# Reading a minibinder's interface with a bacteriocin immunity protein

The target is a bacteriocin immunity protein: MKNNKFFNKILELTETALATPEIKKDKNLCEILEKVKDSAAKGEFYYDYKKEFQPAISGFTIRNGFSTPKVLLELLAEVKTPKAWSGL

The starting design is an 89-residue minibinder: MRVLPLFSDGNFMLFLFATNVRGEELYLLVFYNKNKRKYYIYYFDEETPEFYKVKKSFRAKGILVSDKEFRRIKRRIKRKVRRYIKKEQ

Co-folded model of the target and the binder:
């Protein structure tokens, strides 16, 4: 399965993020991370129809002293959707 | 004005900006299309995690950011993004 490594990478990143202390405190970000994790666990691409993925990371970043853990930057790079950017 | 680069690949760049307008700190999400050399600027409301595209005046945190104010903000955004573009070269 050609996408198996991609979904495994997303699973690894989301699990790392959910185990990160400052992220664990942010319920909104954790809810969104769980959705991304669940999709990857099913081998499905996460399509952010509600436009909530990037805002969750940005909102957390603002609350986290304008600083973003590397794992979230990696997730943004892997889960980015052109439709979410062009359709906003 | 503060800037945090969020990602960059061969086609696009994404930045989170914090800027002060009349005492209010406003957050803007800036998407830059490298191929079109075009900026897409979105207001982000951290209180009600939603954002929307802005091209001119917009309302944020109980204030109206005028066309003139937004043009000044946009000019500063472009200057900072250009610095990041040069660093990648």

The binder lays its strands across a site made of helices and loops. On the target, a helical stretch from Gln54 to Ile62 is flanked by Phe66 on one side and by Trp85 and Leu88 on the other.

All structures and outcomes here are computed predictions that no measurement has verified. Each mutant is built from, and compared with, the best design so far, called the baseline.

## Around the target's Phe66 and Trp85

The binder's Leu4 rests against target Phe66, and its Leu29 against target Gln54 and Trp85. Is a mutant with L4Y and L29S a better binder? No, it is predicted to bind worse. It has no reliable placement on the target. Crowding at position 4 or lost hydrophobic contact at position 29 could be responsible.

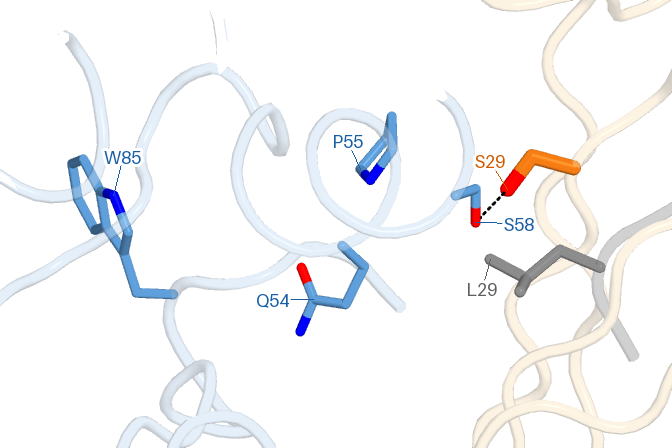
L29S beside target Gln54, Ser58 and Trp85, with the old side chain gray, the new one orange and target residues blue. These views use one predicted model apiece and draw its polar contacts as dashes; the text follows the consensus of the predictions, so the two can differ.

The binder's Ala18 also touches target Phe66. Does binding drop with A18L? Yes, predicted binding drops sharply. The complex becomes uncertain, perhaps because leucine overfills a space suited to a methyl group.

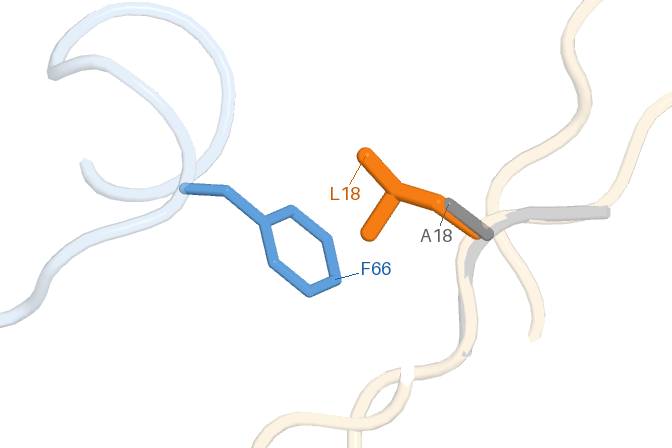
A18L laid onto the earlier design's pose, beside target Phe66.

The binder's Phe31 lies against target Trp85. Which direction does binding move with F31Y? Upward, by prediction, so F31Y joins the baseline. Tyr31 meets target Ser86, while binder Leu16 loses target Ser58 and binder Tyr42 loses its hydrogen bond to the target's Trp85 backbone. A hydroxyl may suit this polar edge, though the contacts alone don't explain the gain.

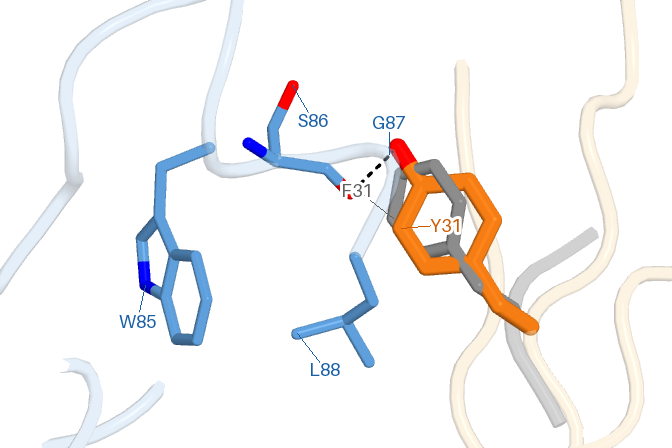
F31Y beside target Trp85, Ser86, Gly87 and Leu88.

Suppose the baseline acquires R2W, replacing an arginine that leans on target Phe66. Where would binding go? Steeply downward, the prediction says. No dependable binding arrangement emerges, and a rigid indole may not fit where flexible arginine does.

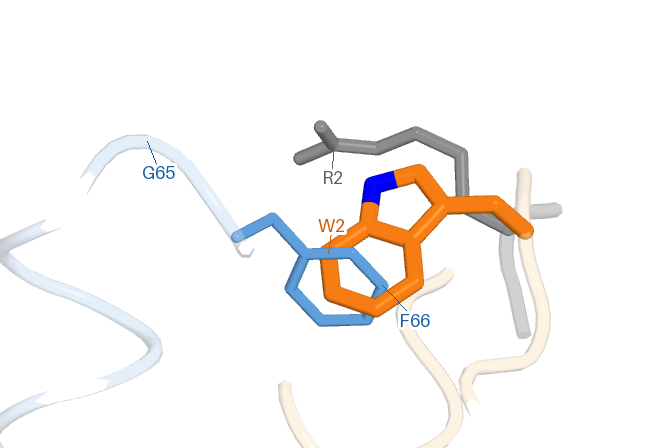
R2W laid onto the earlier design's pose, near target Gly65 and Phe66.

## The helical face and its borders

The binder's Tyr40 grazes target Gly87, and its Phe44 covers target Pro55, Gly59 and Ile62. What happens with Y40A and F44Y together? Predicted binding improves, and both mutations carry forward. Ala40 contacts target Leu88. Tyr44 gives up target Pro55 but hydrogen-bonds to target Arg63, and binder Phe51 gains target Ile62. The new hydrogen bond plausibly helps, but neither mutation is tested alone.

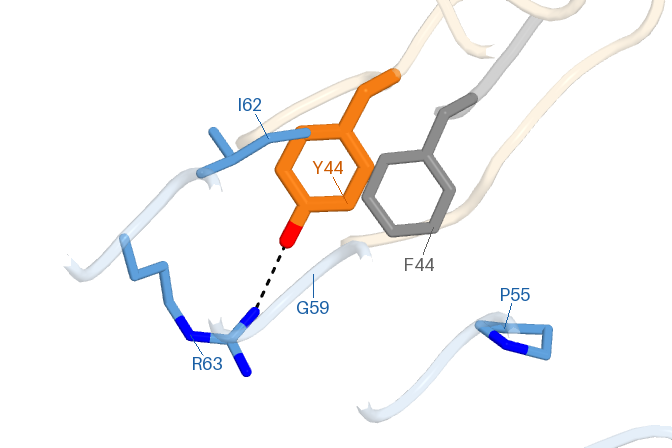
F44Y among target Pro55, Gly59, Ile62 and Arg63.

The binder's Leu6 only brushes target Ser58, Thr68, Leu73 and Leu76. Would you agree that L6F beats the baseline? The prediction disagrees: it binds worse. Phe6 settles against target Ser58, Thr61, Leu73 and Leu76, and binder Phe12 and Lys36 reach target Leu88, while binder Phe51 loses target Ile62. The ring may shift the binder unfavorably, so more contact need not mean a better fit.

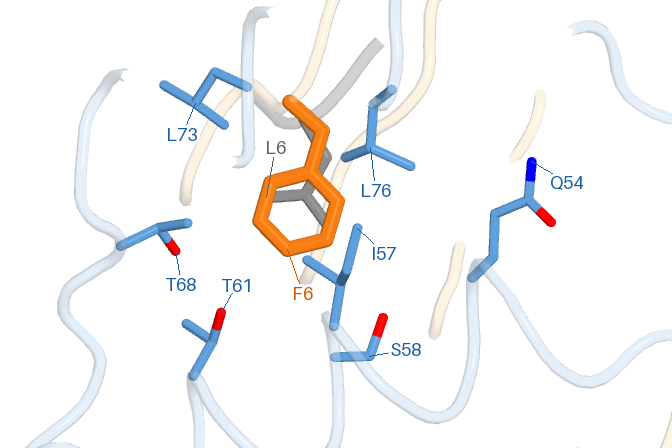
L6F among target Ser58, Thr61, Leu73 and Leu76.

L4F enlarges the binder leucine that sits against target Phe66. Does binding drop? Yes, computed binding falls a long way. The binder's position becomes unclear, suggesting that this spot has little room for an aromatic ring.

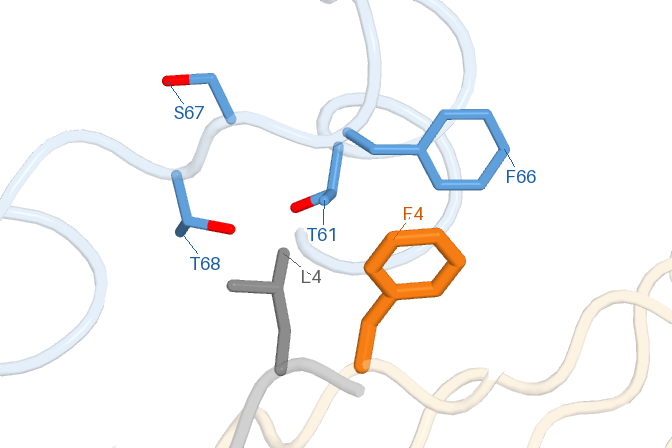
L4F near target Thr61, Phe66, Ser67 and Thr68.

The binder's Leu14 touches target Gln54, while its Tyr32 has no consistent target partner. Which way does binding move with L14Y and Y32Q? Downward, as modelled. Tyr14 keeps target Gln54 and adds Leu76, binder Leu6 gains target Ser58, and binder Gln32 stays unengaged. These contacts don't explain the loss, which could come from either mutation.

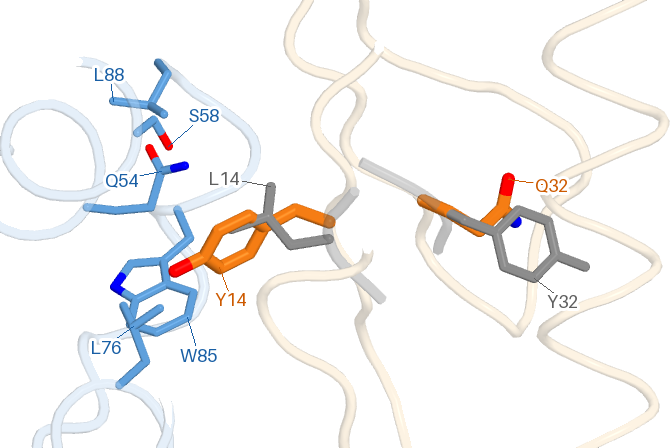
L14Y and Y32Q with target Gln54, Ser58, Leu76 and Trp85.

Imagine L4I with F12H, changing the leucine beside target Phe66 and a phenylalanine with no stable target contact. Where would binding go? Far downward, in the prediction. The mutant finds no convincing seat. Isoleucine's branching or histidine's polarity might be at fault.

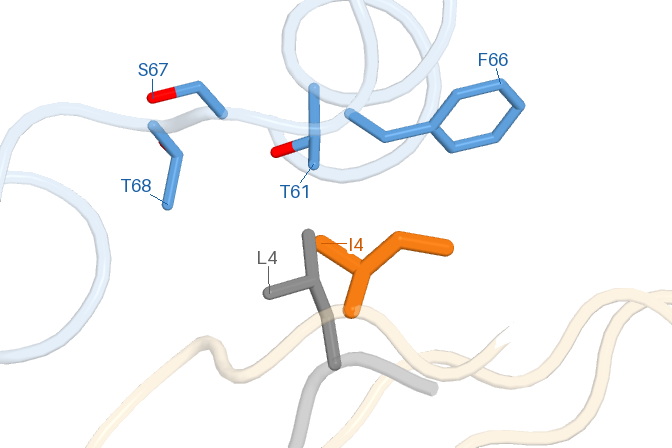
L4I near target Thr61, Phe66, Ser67 and Thr68.

In the current baseline, binder Tyr31 hydrogen-bonds to target Gln54 and touches target Trp85 and Ser86. What happens with Y31L? Predicted binding deteriorates badly. New contacts cannot be assigned reliably, but leucine lacks both the ring and the hydroxyl that probably make tyrosine useful here.

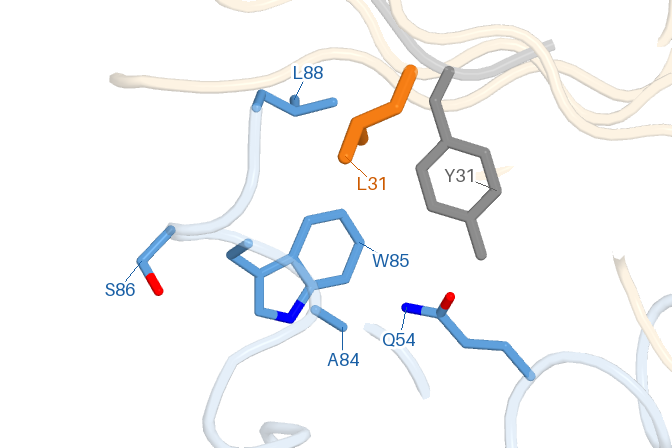
Y31L beside target Gln54, Trp85, Ser86 and Leu88.

The binder's Leu16 nestles among target Ser58, Thr61, Ile62 and Phe66. Is L16Y a better binder than the baseline? No, it is expected to be far worse. The complex is poorly defined, probably because this enclosed spot cannot accommodate a larger, polar-tipped side chain.

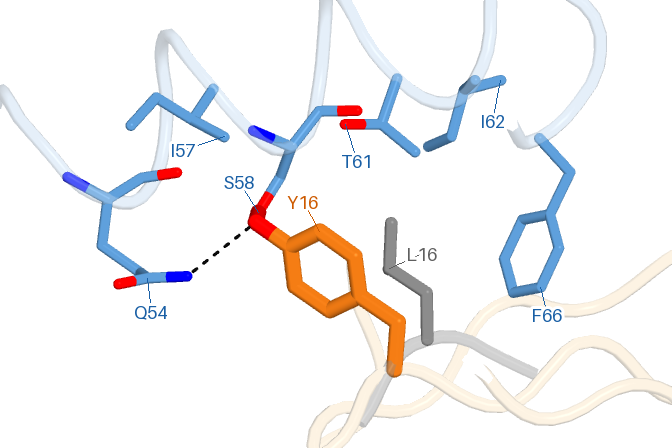
L16Y among target Ser58, Thr61, Ile62 and Phe66.

## Toward the target's C-terminal end

The binder's Asp9 makes no lasting contact with the target. Does binding drop with D9E? No, predicted binding climbs substantially, and D9E enters the baseline. Glu9 forms a salt bridge with target Lys80. Binder Phe7 and Phe12 now engage target Trp85, and binder Asn33 hydrogen-bonds to the target's Leu88 backbone. The extra methylene likely brings the same charge within reach of the lysine, helping neighboring residues settle.

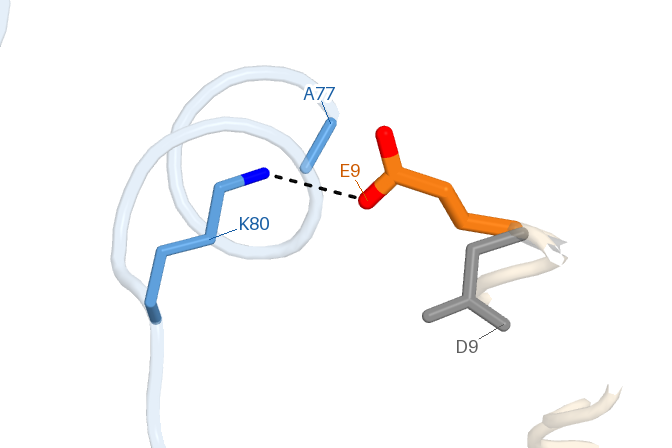
D9E beside target Ala77 and Lys80.

With binder Phe12 now against target Trp85, which direction does F12S take binding? Sharply downward, by prediction. Ser12 holds no regular target contact. Binder Phe7 also leaves target Trp85, and binder Asn33 and Lys38 lose hydrogen bonds to the target's tail, although binder Tyr31 gains one to target Gln54. The ring at position 12 appears to support this whole patch.

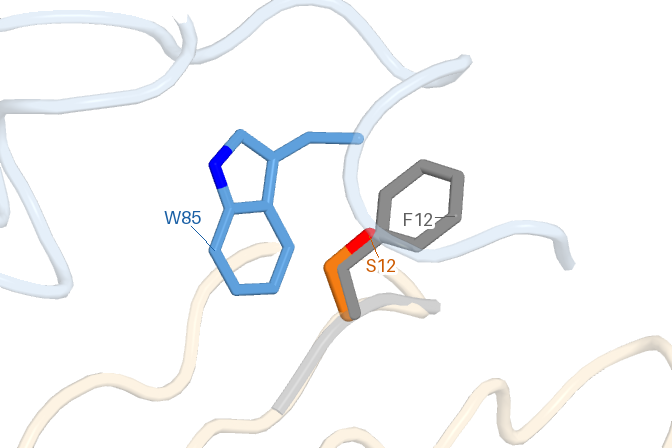
F12S beside target Trp85.

The binder's Arg2 meets target Phe66, and its Leu14 now touches target Gln54 and Trp85. If the baseline acquires R2H and L14E, where would binding go? It is expected to plunge. No clear docking results. Placing a charge against tryptophan may be costly, as may shortening residue 2.

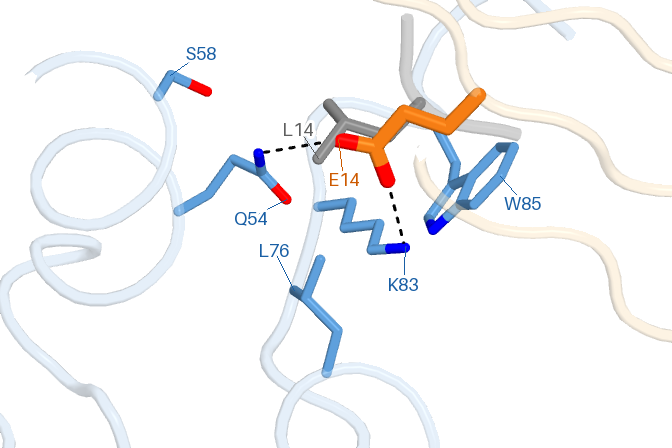
L14E among target Gln54, Leu76, Lys83 and Trp85.

Binder Leu6 skims target Ser58, Thr68, Leu73 and Leu76, while binder Tyr31 lies against target Gln54, Trp85 and Leu88. What happens with L6V and Y31K? Computed binding deteriorates severely, leaving the binder's placement in doubt. Losing the ring at position 31 is a plausible cause, as with Y31L, though valine may contribute.

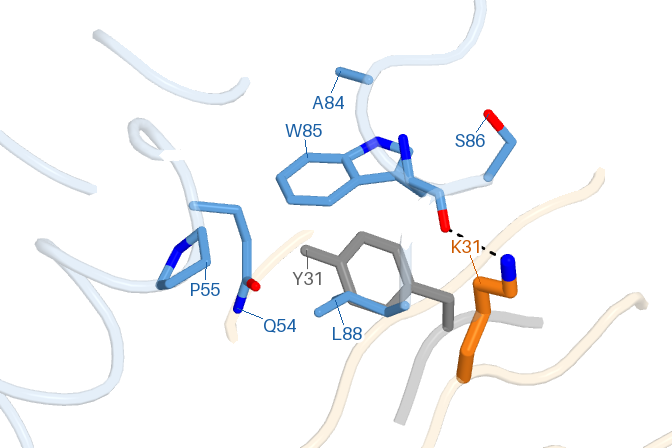
Y31K beside target Gln54, Trp85 and Leu88.

R2G and F12Y alter binder residues that touch target Phe66 and Trp85, respectively. Does this mutant outdo the baseline? No, it is predicted to bind far worse. Its contacts are too uncertain to read. Glycine removes a side chain and may loosen the strand, while tyrosine's hydroxyl may fit poorly.

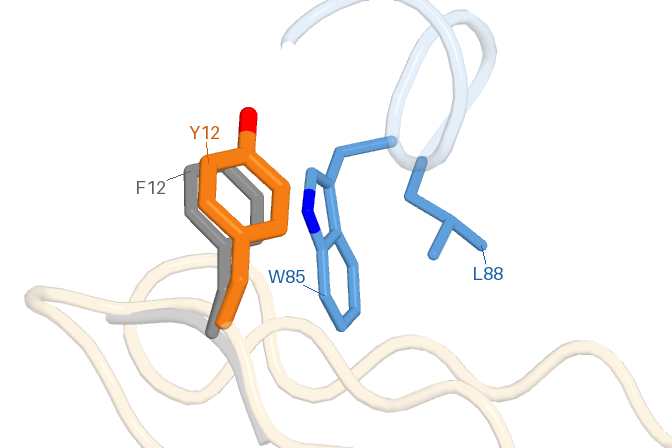
F12Y laid onto the earlier design's pose, near target Trp85 and Leu88.

The binder's Phe12 and Tyr31 share target Trp85, with Tyr31 also touching target Gln54 and Leu88. Does binding drop with F12K and Y31P? Yes, modelled binding drops heavily. Both new residues still reach target Trp85, and Pro31 keeps target Leu88. Binder Leu6 gains target Leu73, but binder Leu29 loses target Ser58 and binder Lys38 loses its hydrogen bond to target Gly87. Removing both aromatic rings probably hurts, and proline may distort its strand.

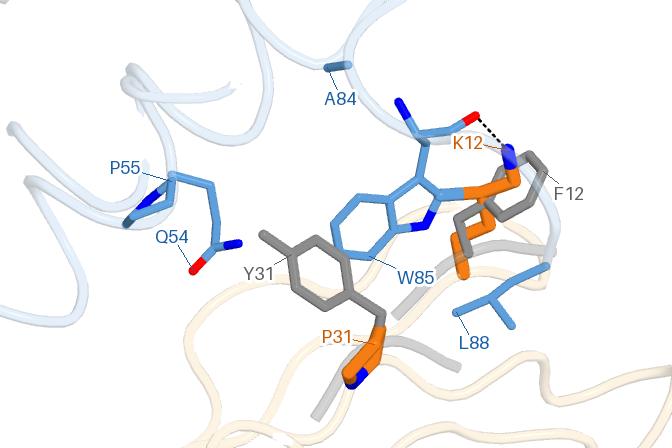
Y31P and F12K with target Gln54, Trp85 and Leu88.

## The whole interface

The best design carries D9E, F31Y, Y40A and F44Y. It is predicted to bind far better than the start, with a confidently modelled interface.

Its sequence is: MRVLPLFSEGNFMLFLFATNVRGEELYLLVYYNKNKRKYAIYYYDEETPEFYKVKKSFRAKGILVSDKEFRRIKRRIKRKVRRYIKKEQ

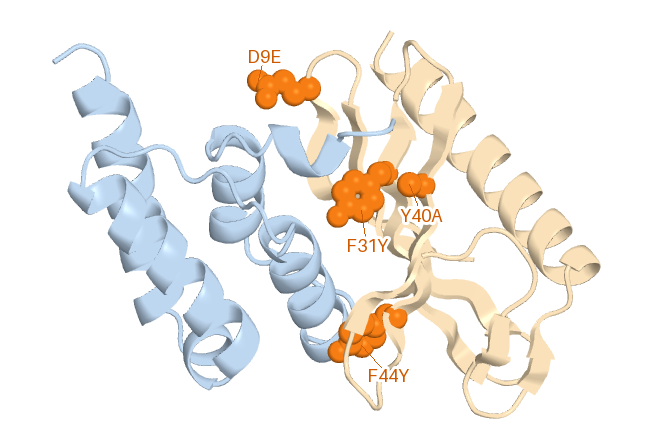
The final complex, with the target pale blue, the binder pale orange and side chains that differ from the start as orange spheres.

Around the target's Phe66, the predictions favor keeping binder Arg2, Leu4, Leu16 and Ala18, since a bulkier residue at any of them fares much worse. Along the target helix, the favored design has aromatic residues at binder positions 44 and 51, with Tyr44 offering a hydroxyl to target Arg63, though its benefit is seen only together with binder Ala40.

Near the target's Trp85, the predictions favor phenylalanine at binder position 12 and tyrosine at 31, alongside leucine at 14. At binder position 9 they favor glutamate, an acid long enough to reach target Lys80. They argue against crowding the target's Phe66 patch, putting a phenyl ring at binder position 6, or stripping away the aromatic side chains that meet target Trp85.